# Side-chain substitutions in a minibinder against a GINS subunit domain-containing protein

The target is a GINS subunit domain-containing protein.

Target sequence: MFTGLRDVVEENRVENLHSVVKVMLTVDVPRLSYAGRTFEDLKKGAVLNVWRWVAEVLVARRCAEYVSKQSPANQLLQIEWREKNNPGELQPLQKYFYVELLREGVLDDYAVKKLRDIITMRMMKIVSIAAKRLDGEIVRRMTPEEEALYKAVYRVVDEWLKAIEHGEGGGDGGATS

Starting binder: SYFEEFKEKVEEVEKDPGNKKAKMLLEKYGEIYLEAAKIQGEEITEEAKKALEKAKELLEANQ

Here is the predicted structure of the unmutated complex.
């Protein structure tokens, strides 16, 4: 049962929807109100810093565009290359990496396949890290979704090793006296 | 759409009413849906009214 993992993923999604992003209006917007804030007489070409869910509404209505960054496909190719060519390392990813890329309509079929390859490579590394019960800086390179996977695997392996060593999980310290 | 995300969360909380985090997320998606509907000038459908009423019941049931 992975209800705790699902909750971490969903919390990260909601946090991302309240992160601030930059958009440029493509039409005049007479009035925009949300969360007790009101903006009036917004003109085409104005650059706004708004919560992501607001930005998504404006972009879906063709009232704004995101201020451009690197294309998702190029970003994914660079990440795939680094992960593949550095098998003993886990490359840091931004907190919202998966949430932002897995939004519907963000990636074409080619890019989805690249993302899945990246997920698989990173999953194998994370499971290995967790099985070795490594901690510290390498865990900080994980997204919240990945850290949840790490913690789940770590716990299972730790309990299994304790059971093998003493025939009962978690009975070590209290049973030896 | 945000309505669909909200509706999915209602269903999730119905299946696990004791999940405090899922209830928190249900509240947040409901707020986002309602505010997004205002920005878009959308009328609240009868389906949406039912989902909002169900959400209210679910959020109040475990007090």
């Amino acid at each position: 049962m992975f209800t705790g993992l699902r909750d971490v993923v969903e919390e990260n999604r909601v946090e991302n929807l309240h992160s601030v992003v930059k958009v440029m209006l493509t039409v005049d917007v007479p009035r925009l109100s949300y969360a007790g804030r009101t903006f009036e007489d917004l003109k085409k070409g104005a650059v706004l810093n708004v919560w992501r869910w607001v930005a998504e509404v404006l972009v879906a209505r063709r009232c704004a565009e995101y201020v451009s960054k690197q294309s998702p496909a190029n970003q994914l190719l660079q990440i795939e290359w680094r992960e593949k060519n550095n098998p003993g390392e886990l490359q840091p990813l931004q907190k919202y990496f998966y949430v932002e890329l897995l939004r519907e309509g963000v990636l074409d079929d080619y890019a989805v396949k690249k993302l899945r390859d990246i997920i698989t490579m990173r999953m194998m590394k994370i499971v290995s890290i967790a099985a070795k019960r490594l901690d510290g800086e390498i865990v900080r390179r994980m997204t919240p979704e990945e850290e949840a996977l790490y913690k789940a695997v770590y716990r299972v392996v730790d309990e299994w090793l304790k059971a093998i060593e003493h025939g009962e999980g978690g009975g070590d310290g209290g049973a030896t006296s | 759409s945000y309505f669909e995300e909200f509706k999915e969360k209602v269903e999730e909380v119905e299946k696990d009413p004791g999940n405090k985090k899922a209830k928190m997320l249900l509240e947040k998606y409901g707020e986002i849906y309602l505010e997004a509907a205002k920005i878009q000038g959308e009328e609240i459908t009868e389906e949406a009214k039912k989902a909002l009423e169900k959400a209210k019941e679910l959020l109040e049931a475990n007090q």

Every structure and every effect on binding reported here is a computed prediction, not a measurement.

## The target's Trp53 patch and adjoining helix

The first mutant carries K28Q and E35N. In the starting binder, the initial baseline, Lys28 rests on target Val14, while Glu35 touches target Trp53 and hydrogen-bonds to the backbone of target Ala35. Introduced into this binder, the pair is a predicted setback for binding. No reliable binding geometry emerges, but the shorter side chains may fall short of their partners.

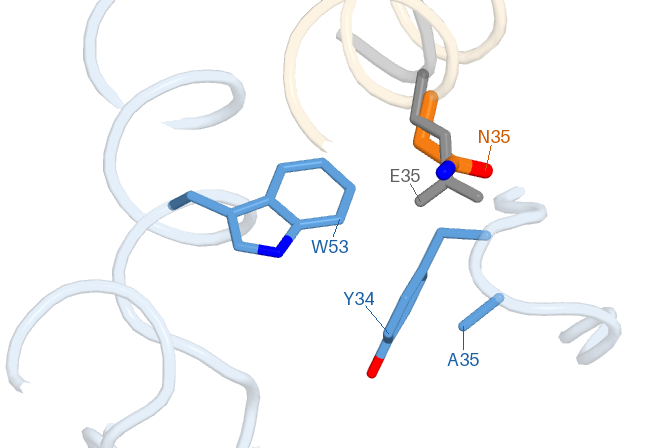
E35N beside target Tyr34, Ala35 and Trp53, with the old side chain gray, the new one orange and target residues blue. Throughout, dashed lines are the polar contacts of just the one model drawn; the text follows the consensus of the predictions, so the two can differ.

I39K and Q40E replace an isoleucine lying against target Leu32, Trp53 and Val57, and a glutamine touching target Val57 and Arg61. When both enter the binder, predicted affinity falls sharply. The complex cannot be modelled with confidence, plausibly because two charges now face a largely nonpolar patch.

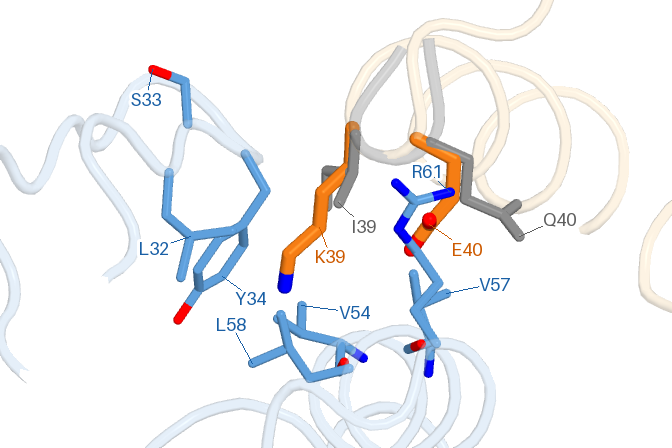
I39K and Q40E, overlaid on the baseline pose, near target Leu32, Val57 and Arg61.

Y2M, N19H and E35M change three binder residues that hydrogen-bond to target Glu56, Asp7 and Ala35, respectively. Tyr2 also covers target Leu17, Trp53 and Val57. With these substitutions, computed binding comes out far weaker than for the baseline. Placement is uncertain, and disturbing several hydrogen bonds at once may be the cause.

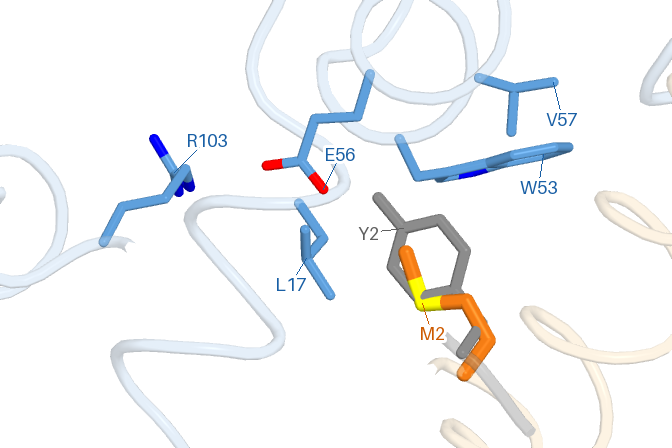
Y2M near target Leu17, Trp53, Glu56 and Val57.

E5R, K21R and I32R alter the binder's salt bridges to target Arg13 and Glu11 and its packing against target His18 and Trp53. Together they are a large predicted setback, leaving no dependable pose. Arginine 5 could repel target Arg13, and arginine 32 brings charge into a hydrophobic contact.

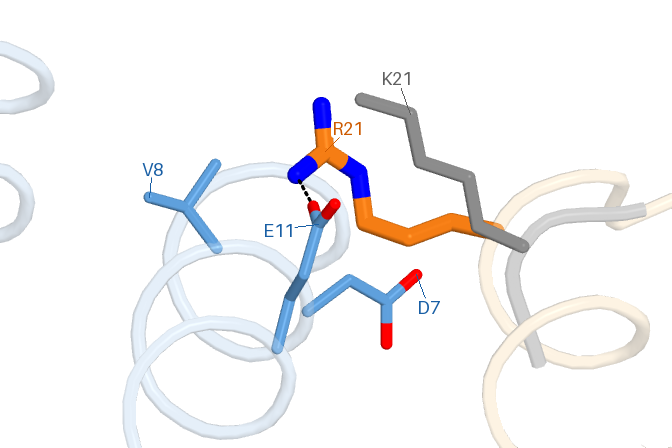
K21R beside target Asp7, Val8 and Glu11.

I39L reshapes the side chain facing target Leu32, Trp53 and Val57. With leucine in place, predicted affinity holds, and the baseline is unchanged. Leucine keeps those partners, although some contacts elsewhere lapse, including binder Glu35's hydrogen bond. Its similar size and hydrophobicity probably explain the tolerance.

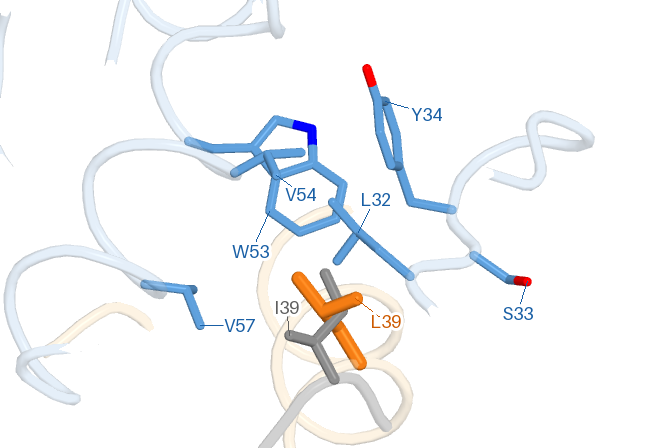
I39L among target Leu32, Trp53 and Val57.

## Contacts from target Arg6 to Arg61

E12Q replaces a glutamate that pairs with target Arg6 near the like-charged Asp7, and I39W enlarges the residue against target Leu32, Trp53 and Val57. Modelled binding comes out far weaker than for the baseline. Without a trustworthy pose, the missing salt bridge and the added bulk both remain possible causes.

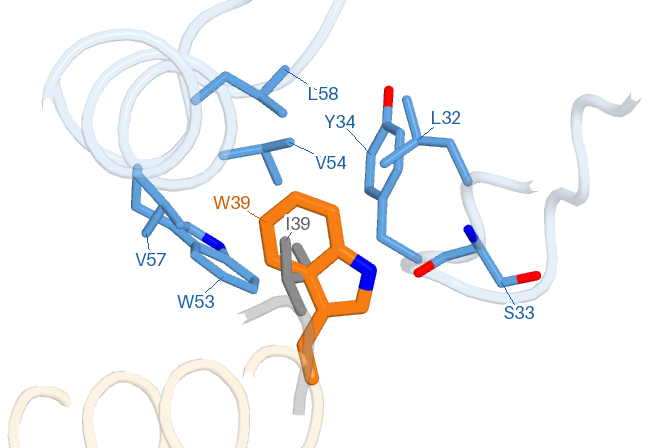
I39W near target Leu32, Trp53, Val57 and Leu58.

K9Q removes the binder's salt bridge to target Glu10. Introduced alone, it is a large predicted improvement and becomes the baseline. Gln9 hydrogen-bonds to target Arg6, binder Glu12 settles against that arginine, and binder Tyr29 gains a hydrogen bond to target Glu10. A neutral amide may suit this mixed-charge surface better than lysine, which attracts the glutamate but could repel the arginine.

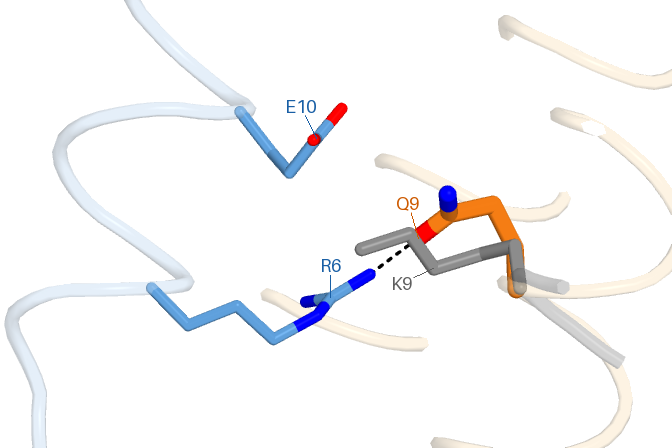
K9Q with target Arg6 and Glu10.

Y29M and E35K replace a tyrosine contacting target Glu10, Val14 and Leu17, and the glutamate contacting target Ala35 and Trp53. When both are introduced, expected affinity falls steeply, and the binder's position is unresolved. Losing the aromatic ring or either hydrogen bond could be responsible.

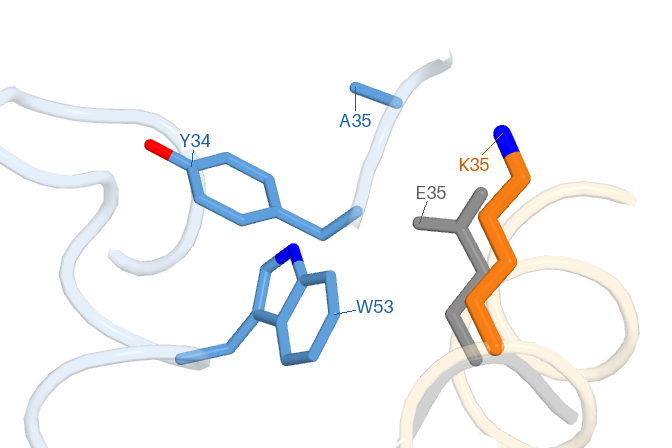
E35K, superimposed on the baseline pose, near target Tyr34, Ala35 and Trp53.

Q40A trims a side chain lying on target Val57 and Arg61. With alanine, computed binding comes out about equal to the baseline, which keeps Gln40. The packing disappears while the backbone hydrogen bond to target Arg61 survives, suggesting that this side chain contributes little.

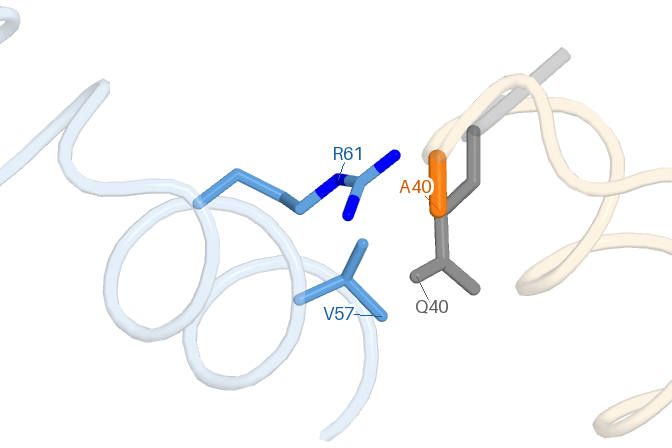
Q40A beside target Val57 and Arg61.

## The target's nonpolar surface

I39Y places an aromatic ring where isoleucine meets target Leu32, Trp53 and Val57. In this binder, it is a major predicted setback. Tyrosine reaches target Leu58 but leaves Trp53, and binder Gln40 loses its backbone hydrogen bond. The ring probably displaces this end of the binder's second helix.

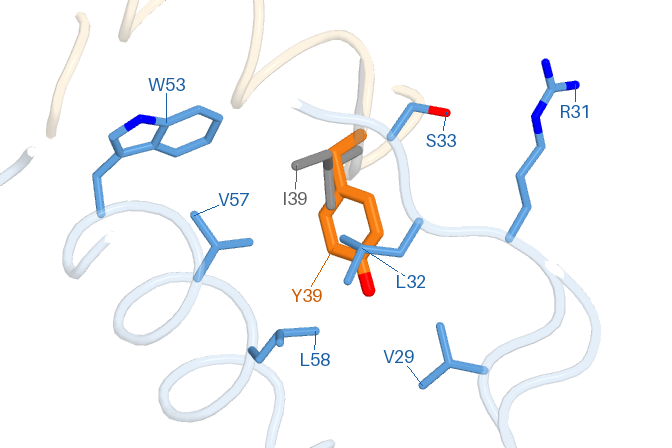
I39Y among target Leu32, Trp53, Val57 and Leu58.

Y2K and Y29D remove two binder tyrosines, the first contacting target Leu17, Trp53 and Glu56, the second target Glu10, Val14 and Leu17. When the pair goes in, predicted affinity drops greatly. No credible complex forms, consistent with charged groups being poor replacements for rings that cover hydrophobic surface.

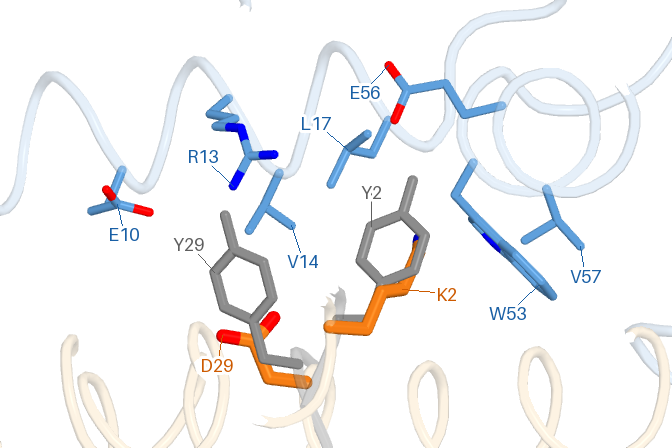
Y29D and Y2K, overlaid on the baseline pose, near target Val14, Leu17 and Trp53.

L25K, Y29H and I39V span the binder's second helix, where Leu25 and Tyr29 contact target Glu10 and Val14, and Ile39 meets the target's Trp53 patch. With all three, modelled binding comes out far weaker than for the baseline. The arrangement is uncertain, though reduced hydrophobic contact is a reasonable explanation.

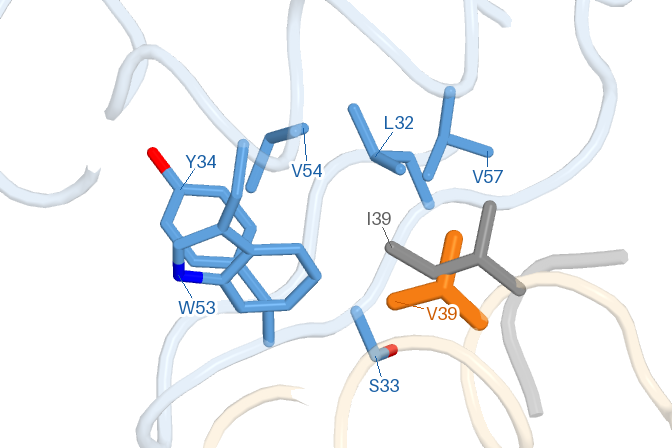
I39V beside target Leu32, Trp53 and Val57.

Y2W and A36W enlarge two binder residues that touch target Trp53. Introduced together, they are a severe predicted setback. Trp2 stays on target Leu17 and Trp53 but lacks tyrosine's hydrogen bond to target Glu56. Trp36 meets target Val57 instead of Trp53, and binder Gln40 loses its own Val57 contact, which suggests crowding.

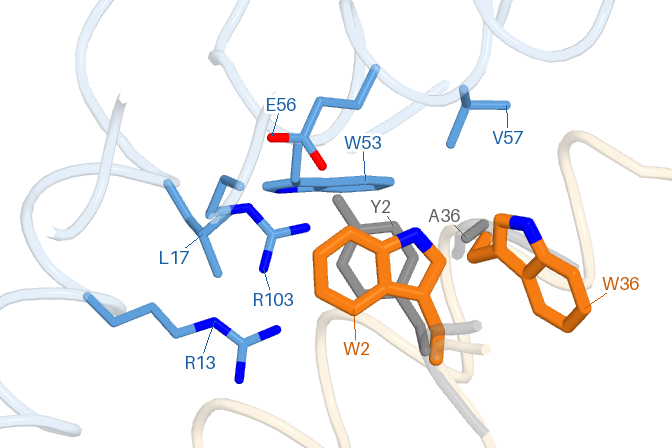
Y2W and A36W near target Leu17, Trp53, Glu56 and Val57.

I39W, now alone, replaces the isoleucine on target Leu32, Trp53 and Val57. When it enters the binder, computed affinity falls sharply. Tryptophan gains target Val54 and Leu58 but, like tyrosine, gives up Trp53 and costs binder Gln40 its backbone hydrogen bond. The site appears too tight for a large ring.

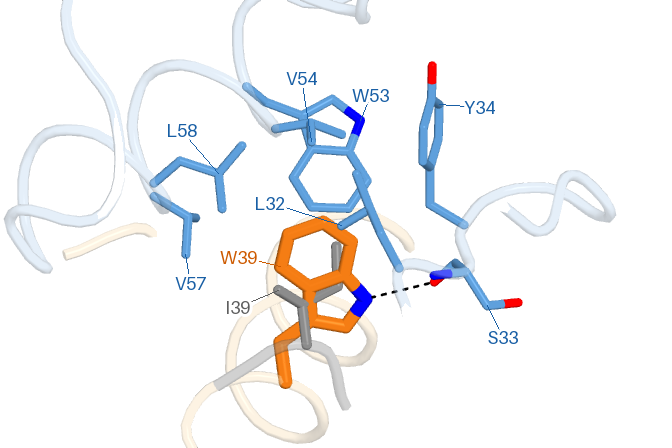
I39W among target Leu32, Trp53, Val54, Val57 and Leu58.

## Around target Asp7, Glu10 and Glu11

The next mutant combines E12L, K21R and L25V. Binder Glu12 and Lys21 form salt bridges with target Arg6 and Glu11, respectively, and Leu25 lies on target Glu10 and Val14. With these substitutions, predicted binding comes out stronger than for the baseline, and all three are carried forward. Leu12 rests against target Arg6 and Glu10, Arg21 preserves the salt bridge, and Val25 adds contact with target Glu11. Closer packing against the carbon portions of these charged side chains may help, but no single substitution can be credited.

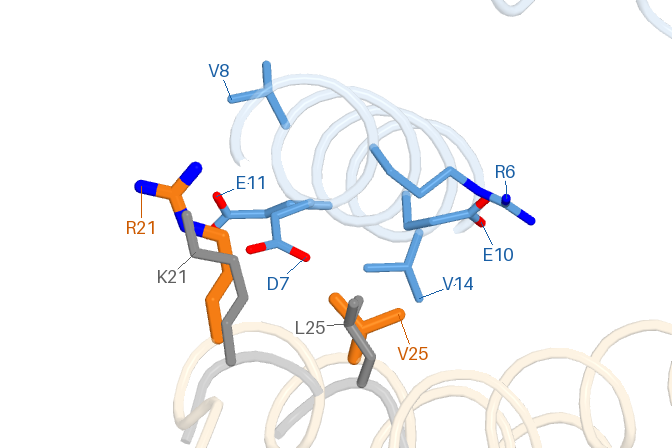
L25V and K21R near target Asp7, Glu10, Glu11 and Val14.

R21N shortens and neutralizes the residue that touches target Asp7 and pairs with target Glu11. In the new baseline, it is a large predicted setback. Asn21 reaches only Asp7, and binder Val25 also loses contact with Glu11. This acidic stretch seems to need a long, positive partner.

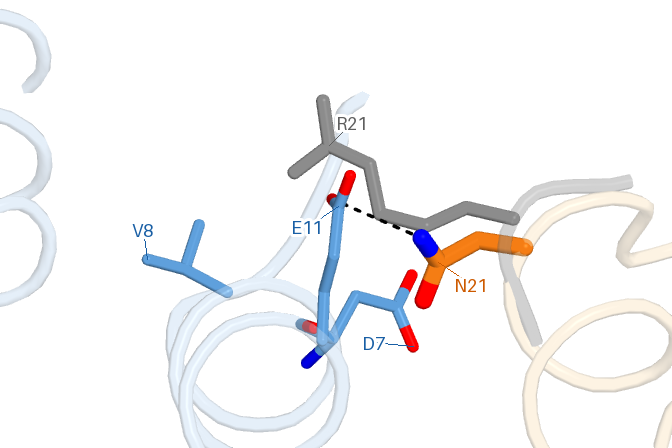
R21N beside target Asp7, Val8 and Glu11.

Y2F removes the hydroxyl that hydrogen-bonds to target Glu56, and A22L extends an alanine that only grazes target Asp7. When both are introduced, predicted affinity rises, and the mutant becomes the baseline. Phe2 still covers target Leu17, Trp53 and Val57, while Leu22 meets target Asp7 and Glu10. Binder Arg21 gains a salt bridge to target Asp7. The hydroxyl appears dispensable here and leucine may fill a gap, although their effects are not separated.

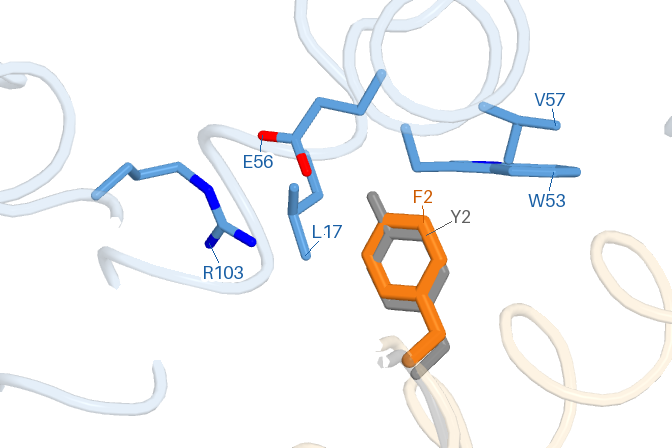
Y2F near target Leu17, Trp53, Glu56 and Val57.

## The whole interface

The best design carries Y2F, K9Q, E12L, K21R, A22L and L25V. Its interface is modelled with confidence, and its predicted binding is far stronger than that of the starting binder.

Final sequence: SFFEEFKEQVELVEKDPGNKRLKMVLEKYGEIYLEAAKIQGEEITEEAKKALEKAKELLEANQ

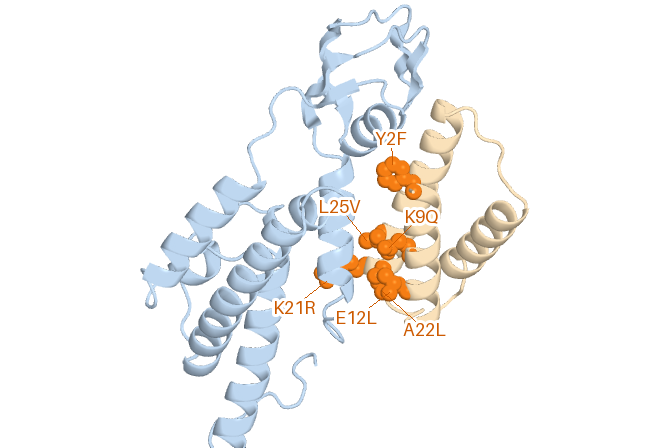
The final complex, with the target pale blue, the binder pale orange and side chains that differ from the start as orange spheres.

The predictions favor hydrophobic cover over target Val14, Leu17, Leu32 and Trp53. The binder supplies it through phenylalanine or tyrosine at position 2, Tyr29, Ile32, a small Ala36, and isoleucine or leucine at 39. The evidence is firmest at 39, since the others change only in combinations. Binder Glu35 may also matter, as every combination that replaces it fares worse, whereas the Gln40 side chain seems optional.

Along the target's charged helix, the predictions favor neutral glutamine at binder position 9 and a long, positive residue at 21 that reaches target Asp7 and Glu11. Aliphatic residues at binder positions 12, 22 and 25 are favored as a group, packing against the target's charged side chains.

The models argue against large rings at binder position 39 and a short, neutral residue at 21. Less directly, they disfavor bulk at 36 and charges in place of the binder's hydrophobic contacts. Salt bridges need individual judgment: replacing the one at position 9 greatly improves predicted binding, while removing the one at 21 greatly weakens it.